# Side-chain swaps in a nanobody against a Rhodococcus PE-PPE protein

How does a binder cover a surface rich in proline, alanine and branched hydrophobic side chains while also satisfying the charged and polar groups among them? That is the problem posed by this site, formed from the helices and loops of a PE-PPE domain-containing protein from Rhodococcus. The binder is a 117-residue nanobody.

Target sequence: MRIVGFSQGAAVAGDVLADLAHASDRPADLSGLLIADARTSGTGAEVVVPAALPGISPSGARAGFGDVPVATLCAAGDAVCDMVDPLSDPTGAAGRIEGYCALRQHYSTPVVDGVPFVDAMVALVEHPRTTEVRIVP

Starting nanobody: EVQLVESGGGLVQPGRSLTLSCAASGSTSGGIYLGWYRQAPGKQRELVAAIFFTYIIYADSVKGRFTISRDNAKNSIYLQMNSLRPEDTALYYCARADINGDITMYWGQGTQVTVSS

A model of the two together, with the target as the first chain:
């Protein structure tokens, strides 16, 4: 079973992957591909944005994926998956929000390690592996 | 859905002051970022001032002249613009970012500020 998600869909897909990875009835050949995941460890907006104000309730980090191969792809500076702690770097966090919409237009065109992004995605679906790729837009 | 409405723009002489207002309506909880942006003709949109949690950020070109503030009871933010210069002439936009497994940006329609002799 291969699970692929983008942006809000990546947050949901990743939560499902983490739950299945630790389930006693885990599907055979489970793998995942998450693009712009807000719960990316250490950098996801749902992870680094604090619950410091009323009405702001970030989900936090998720449990890991165990031995399930999950690839995560994130454009550098993407406010969703490459956010910084707003308490220690408020200018960097604001800058990511400012550039958010323009950056999202670049997911279909960037090159990953000399390979077009679409071809890299197909390769990761066909040959699943655990990796975290930071894409230069 | 959140809606943002700016007001307070106009034509003023150099050295004068204006106050811009931005009122939010609809679902108004969850805003992590509230900001003022401006775009002059032929230029890229730029940040003027923002509130991110308890931090306030200003563009260098407006520090000491502009002040951002918020009134949570009215779901509003304000931009006090003092000592206005011709280079402050732009369409000023209010912006808000919410987080819900993604980031959703809301923009107002803009209010024109023209600083001219």
């Amino acid at each position: 079973m291969r699970i692929v998600g983008f942006s809000q869909g990546a947050a949901v897909a990743g939560d499902v992957l983490a739950d299945l990875a630790h389930a006693s009835d885990r599907p055979a050949d489970l793998s995942g591909l998450l693009i712009a995941d807000a719960r990316t460890s250490g950098t996801g907006a749902e992870v680094v944005v604090p619950a410091a104000l009323p009405g702001i309730s970030p989900s936090g980090a998720r449990a890991g994926f165990g031995d399930v191969p999950v690839a995560t792809l994130c454009a550098a500076g993407d406010a969703v998956c490459d956010m910084v702690d707003p308490l220690s770097d408020p200018t960097g966090a604001a800058g990511r929000i400012e550039g958010y919409c323009a950056l999202r237009q670049h997911y279909s065109t960037p090159v990953v390690d000399g390979v077009p992004f679409v071809d890299a995605m197909v390769a990761l679906v066909e040959h699943p592996r655990t990796t975290e790729v930071r894409i230069v837009p | 859905e959140v809606q943002l409405v700016e007001s307070g723009g106009g034509l003023v002489q150099p050295g004068r002051s204006l106050t811009l207002s931005c009122a939010a309506s609809g679902s108004t909880s969850g805003g992590i970022y509230l900001g003022w942006y401006r775009q002059a003709p032929g230029k890229q949109r730029e940040l003027v001032a923002a509130i991110f949690f308890t931090y306030i950020i200003y563009a260098d070109s407006v520090k000491g002249r502009f002040t951002i503030s918020r009134d949570n009871a009215k779901n509003s933010i304000y931009l006090q613009m003092n000592s206005l210069r011709p280079e402050d002439t732009a369409l000023y936009y209010c912006a808000r970012a919410d987080i819900n497994g993604d980031i959703t940006m809301y923009w107002g329609q803009g209010t024109q500020v023209t600083v001219s002799s």

All structures and binding outcomes here are computed, not measured. Numbering runs sequentially along each chain, without an antibody scheme. Each variant is made from, and compared with, the best design so far, called the reference.

1. Is the A97S variant a weaker or stronger partner for the target? Weaker, by prediction. In the binder's CDR3, A97 only grazes target I97, and with serine the complex cannot be placed reliably. A hydroxyl may be unwelcome in this nonpolar spot, though so slight a contact explains little.

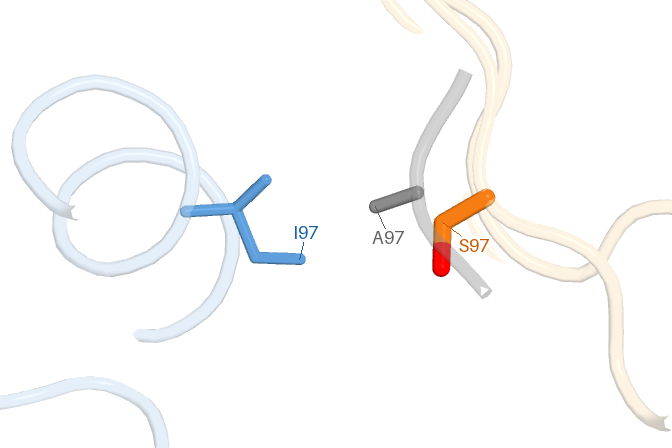
A97S laid onto the earlier design's pose near target I97, with the old side chain gray, the new one orange and the target blue. Each close-up shows one of several predicted models, with close polar atoms joined by dashes; the discussion ignores those that don't recur across predictions.

2. If Y33A and G101R are introduced together, does binding go down? Yes, it is predicted to drop. Binder Y33 in CDR1 rests against target I97, and binder G101 in CDR3 makes a backbone hydrogen bond to target E46. The variant has no dependable pose, and either the lost ring or the added bulk could be responsible.

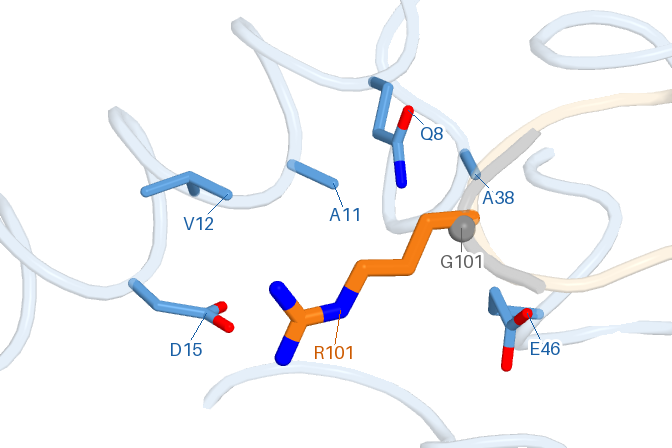
G101R with target Q8, A11, V12, D15, A38 and E46.

3. Is the effect of G101Q on affinity enhancing, neutral or detrimental? Detrimental, as modelled. Replacing this glycine alone leaves the binding geometry uncertain. Its backbone bond to target E46 may require a close approach, or a loop shape, that a long side chain prevents.

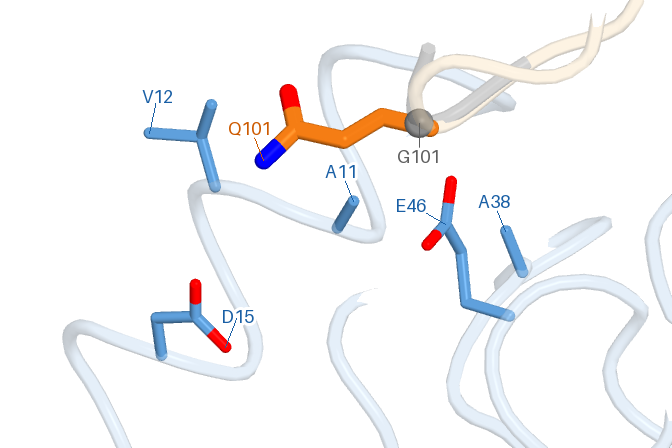
G101Q with target A11, V12, D15, A38 and E46.

4. Could Y55K weaken the interaction? Unlikely; it is expected to strengthen it. In CDR2, the tyrosine lies against target P90, whereas lysine reaches both L87 and P90, plausibly using its flexible hydrocarbon stem. Binder A97 also settles against target I97. This variant becomes the reference.

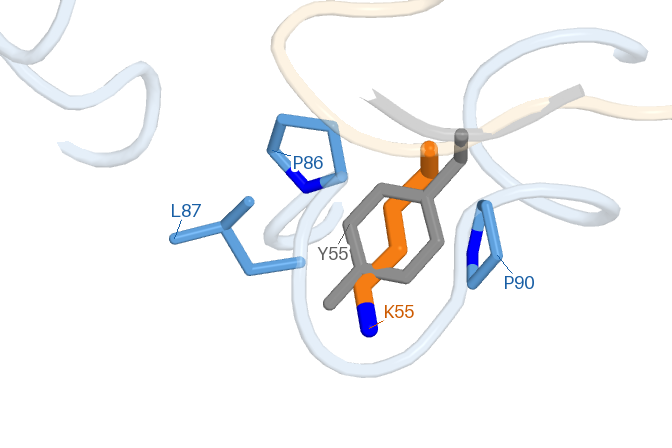
Y55K beside target P86, L87 and P90.

5. Does Y33V strengthen binding? No, computed binding gets weaker. In the reference, the binder's tyrosine covers target A94 and I97; with valine, no trustworthy pose emerges. Valine is hydrophobic too, but is probably too short to span this stretch of helix.

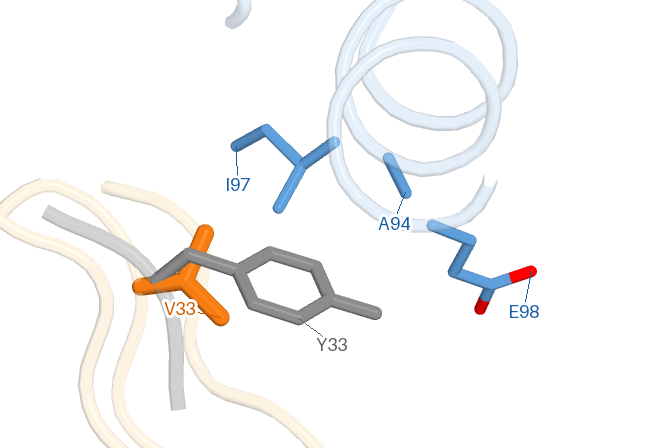
Y33V facing target A94, I97 and E98.

6. Is the F52V variant a weaker or stronger partner? Stronger, the prediction suggests. The CDR2 phenylalanine contacts target P86, A93, A94 and I97, while valine meets only P90. However, binder F53 gains target A52 and L87, and binder T54 gains target L53, although binder A97 loosens from target I97. A smaller residue may let the neighbouring loop seat better. F52V is carried forward.

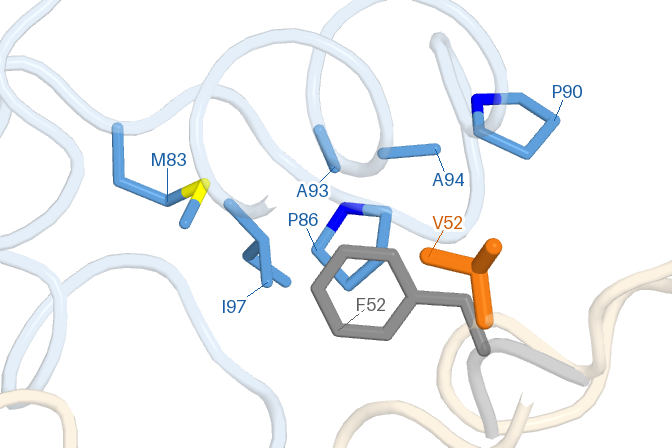
F52V among target M83, P86, P90, A93, A94 and I97.

7. If G31T is introduced, does binding go down? No, it holds steady in the model. Both residues merely brush target I56 from CDR1, so threonine seems to add little. A backbone hydrogen bond between binder G101 and target Q8 disappears without evident cost. The reference stays.

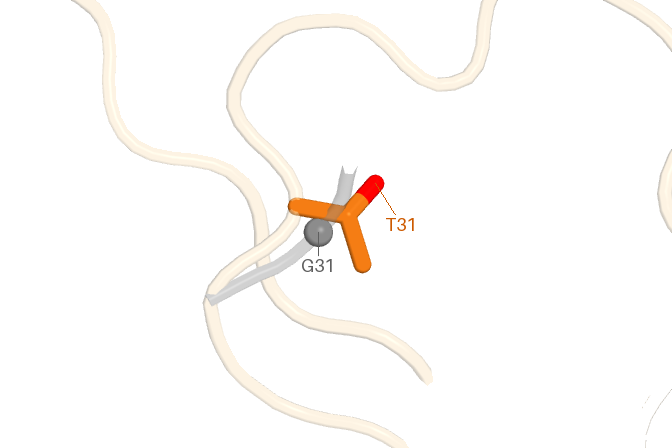
G31T, with no target residue close enough to be drawn.

8. Is I99Y enhancing, neutral or detrimental for affinity? Enhancing, by prediction. The CDR3 isoleucine leans on target A45 and E46. Tyrosine stays against E46 and adds a hydrogen bond to it, a likely benefit since carboxylates are good acceptors. Binder I32 gains target I97 and binder V52 moves from target P90 to A94, while binder F53 loses target P50 and A52. I99Y joins the reference.

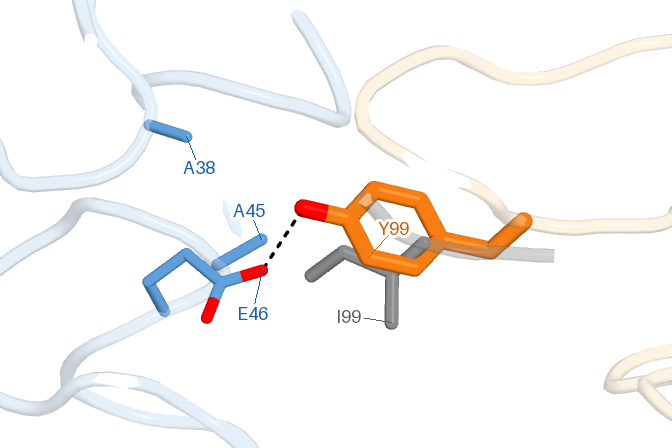
I99Y beside target A38, A45 and E46.

9. Could K55F with N100L weaken the interaction? Unlikely; predicted binding stays similar. Phenylalanine keeps the lysine's contacts with target L87 and P90 and adds P86. In CDR3, L100 makes a backbone hydrogen bond to target Q8, which asparagine only skims. Losses elsewhere, including binder I57's contact with target P90, may offset these gains. Neither swap is kept.

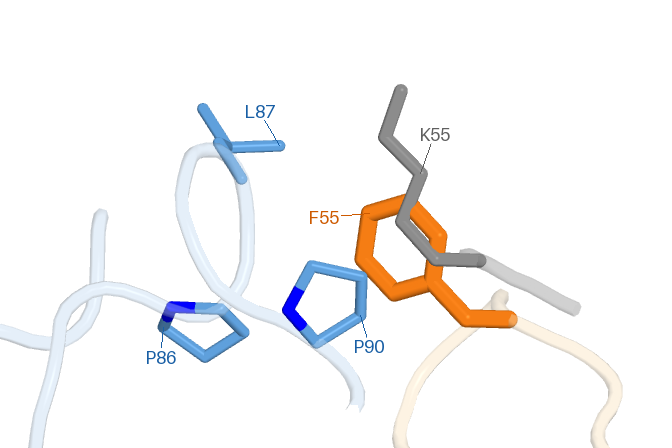
K55F beside target P86, L87 and P90.

10. Does T54S with Y99F strengthen binding? No, modelled binding gets weaker. Binder position 54 has only glancing contacts before and after. Binder F99 sits against target A45 and E46 but lacks the tyrosine's hydrogen bond to E46. The missing hydroxyl is a plausible cause, though the swaps are not separated.

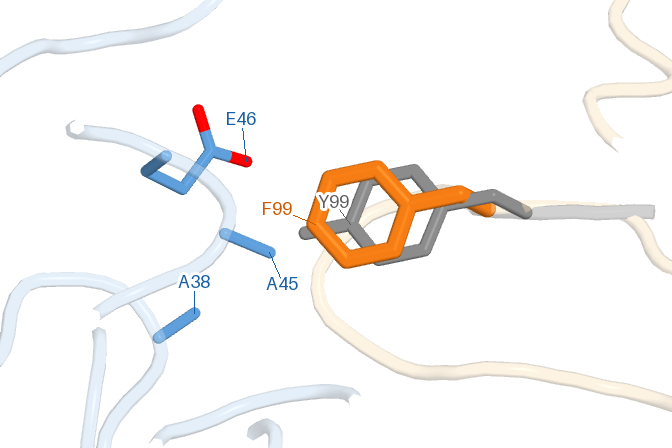
Y99F beside target A38, A45 and E46.

11. Is the A97P variant a weaker or stronger partner? Much weaker, according to the prediction. Proline touches target I97 more fully than alanine does, yet binder I32 loses that same residue and binder V52 trades target A94 for P90. Proline's constrained backbone may distort the base of CDR3.

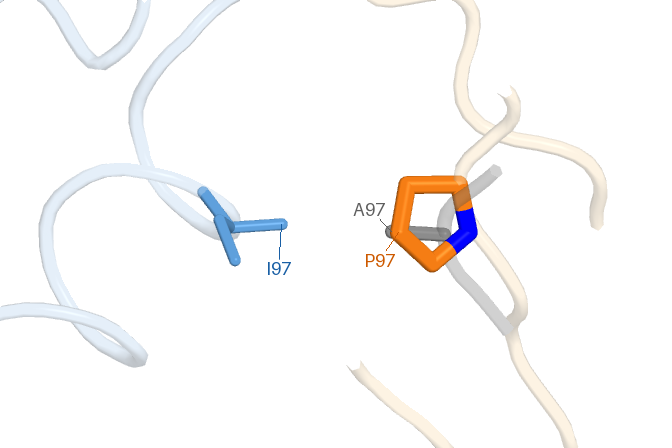
A97P next to target I97.

12. If D102T is introduced, does binding go down? No, it is computed to hold steady. Like the CDR3 aspartate, threonine contacts target Q8 and hydrogen-bonds to target Y100, though it packs less against the latter. A small polar group apparently suffices without a negative charge. The reference keeps D102.

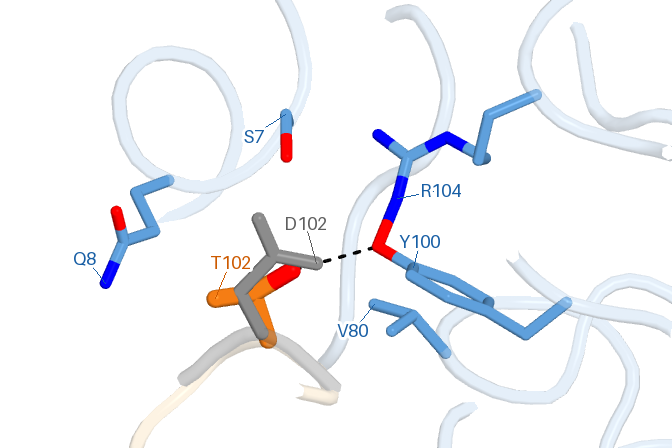
D102T among target S7, Q8, V80, Y100 and R104.

13. Is K55F with I57R enhancing, neutral or detrimental? Strongly detrimental to predicted affinity. Binder K55 and I57 both rest on target P90 in the reference, and the variant finds no reliable pose. Since K55F is tolerated in variant 9, suspicion falls on a charged arginine at this nonpolar patch, but I57R is not tested alone.

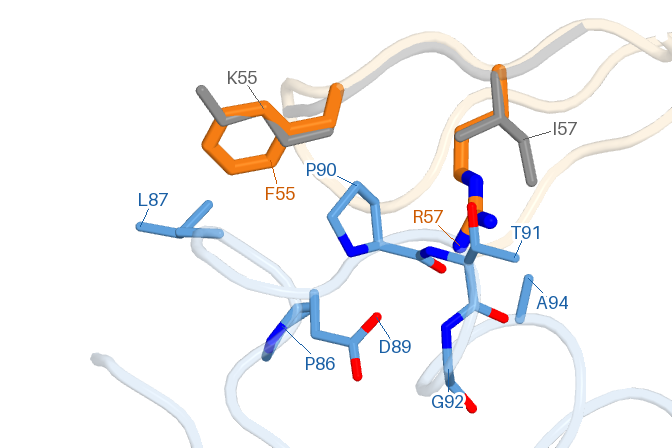
K55F and I57R laid onto the earlier design's pose, near target P86, L87, D89, P90 and T91.

14. Could I57L weaken the interaction? Unlikely; it is expected to stay similar. Leucine preserves the isoleucine's contact with target P90, as suits a similarly sized hydrocarbon. Gains elsewhere, including a salt bridge from binder D102 to target R104, bring no clear advantage, and I57 remains.

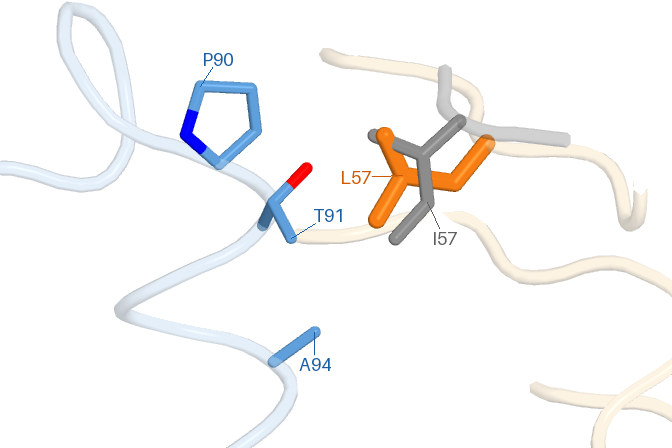
I57L beside target P90, T91 and A94.

15. Does S29F with G31T strengthen binding? Yes, predicted binding strengthens. Binder S29 has no lasting contact, whereas phenylalanine lies over target P54 and G55, whose ring and exposed backbone suit an aromatic face. Binder G30 gains a backbone hydrogen bond with target P54, and binder Y99 adds target A45 and I56. Binder position 31 still just grazes target L53, and G31T is neutral in variant 7, so F29 is the likelier contributor. Both swaps enter the reference.

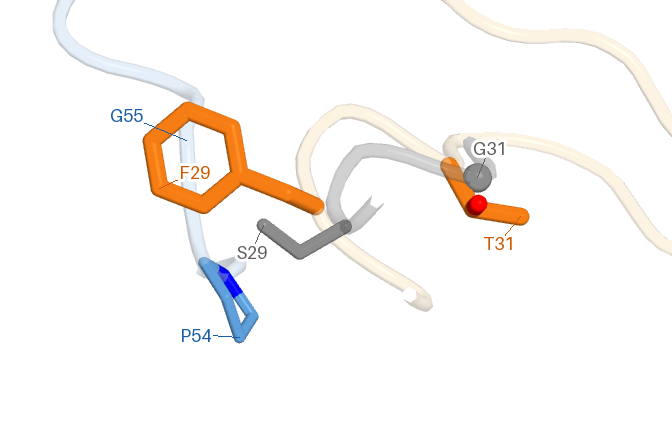
S29F and G31T with target P54 and G55.

16. Is the V52Y variant a weaker or stronger partner? Far weaker, as modelled. Valine contacts target A94, while tyrosine reaches P86, A93 and I97, much as phenylalanine does. Binder I32 loses target I97, and binder Y37 loses its hydrogen bond to target E98. A ring here seems to make contacts at its neighbours' expense.

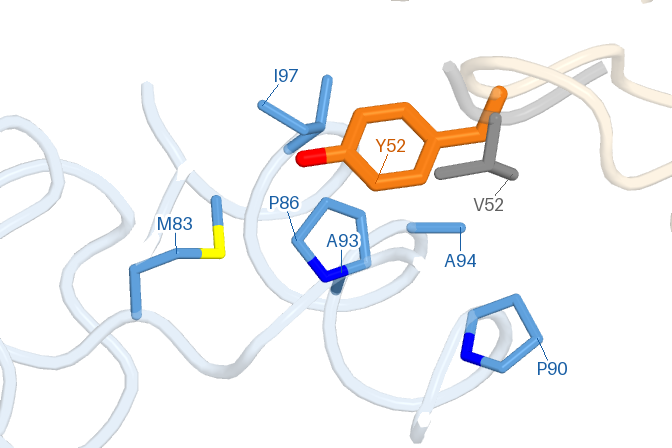
V52Y among target M83, P86, P90, A93, A94 and I97.

17. If A97W and Y99N are introduced, does binding go down? Yes, it is predicted to drop sharply. Tryptophan presses on target A79 and I97, and binder I32 again loses target I97. Asparagine keeps a hydrogen bond to target E46 but gives up the tyrosine's packing on A45, E46 and I56. The bond from binder G30 to target P54 also goes. Crowding and lost coverage could both contribute.

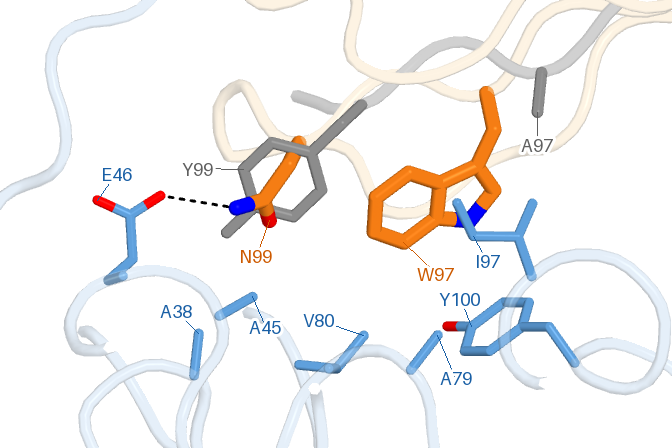
A97W and Y99N with target A45, E46, A79, V80, I97 and Y100.

18. Is Y33R enhancing, neutral or detrimental? Strongly detrimental to computed affinity. Arginine keeps the tyrosine's contacts with target A94 and I97, bonds to the A94 backbone, and forms a salt bridge with E98 in place of a hydrogen bond. However, binder F29 and G30 lose their hold on the target's P54–G55 loop. Attractive local chemistry may come at the price of shifting CDR1.

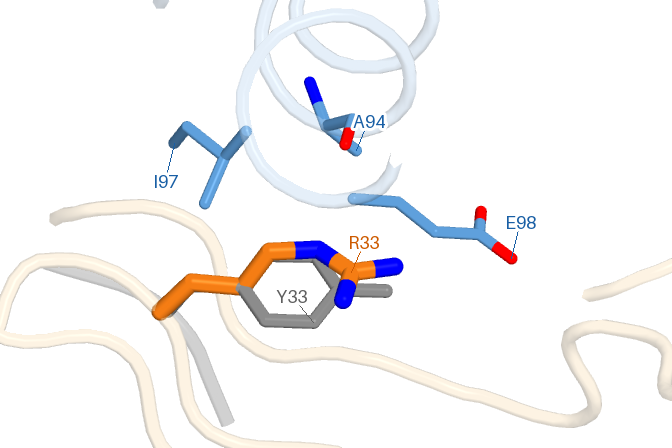
Y33R facing target A94, I97 and E98.

The best design is variant 15, which carries S29F, G31T, F52V, Y55K and I99Y. It is predicted to bind far better than the start, with a confidently modelled interface.

Final nanobody: EVQLVESGGGLVQPGRSLTLSCAASGSTFGTIYLGWYRQAPGKQRELVAAIVFTKIIYADSVKGRFTISRDNAKNSIYLQMNSLRPEDTALYYCARADYNGDITMYWGQGTQVTVSS

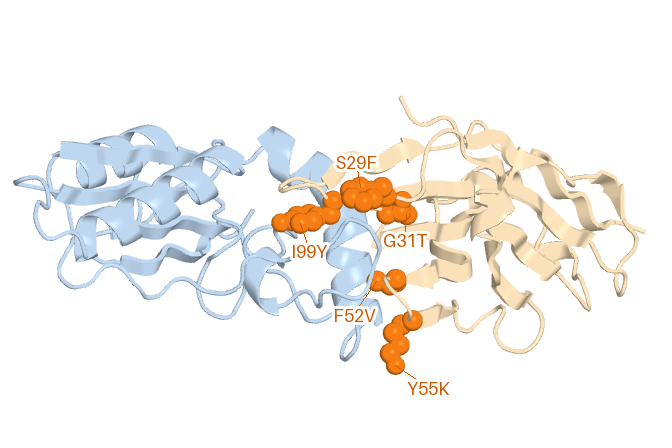
The whole final complex, with the target pale blue, the binder pale orange and side chains that differ from the start as orange spheres.

What does this target want from a binder? The predictions favor aromatic residues that cover nonpolar surface and, where a glutamate adjoins it, also supply a hydrogen bond. Binder Y33 does both at target A94, I97 and E98, as does binder Y99 at target A45, E46 and I56, while binder F29 covers target P54 and G55. Binder I32, F53 and I103 add hydrophobic contacts, and framework Y37 bonds to target E98, though none of these is varied.

In CDR2, the predictions favor a compact valine at 52, lysine over tyrosine at 55, and isoleucine or leucine at 57. In CDR3, they favor alanine at 97, glycine at 101, and a small hydrogen-bonding residue at 102. They argue against rings at binder positions 52 and 97, serine at 97, long side chains at 101, replacing Y33, and probably arginine at 57. Above all, they disfavor side chains that win contacts for themselves while dislodging those of CDR1.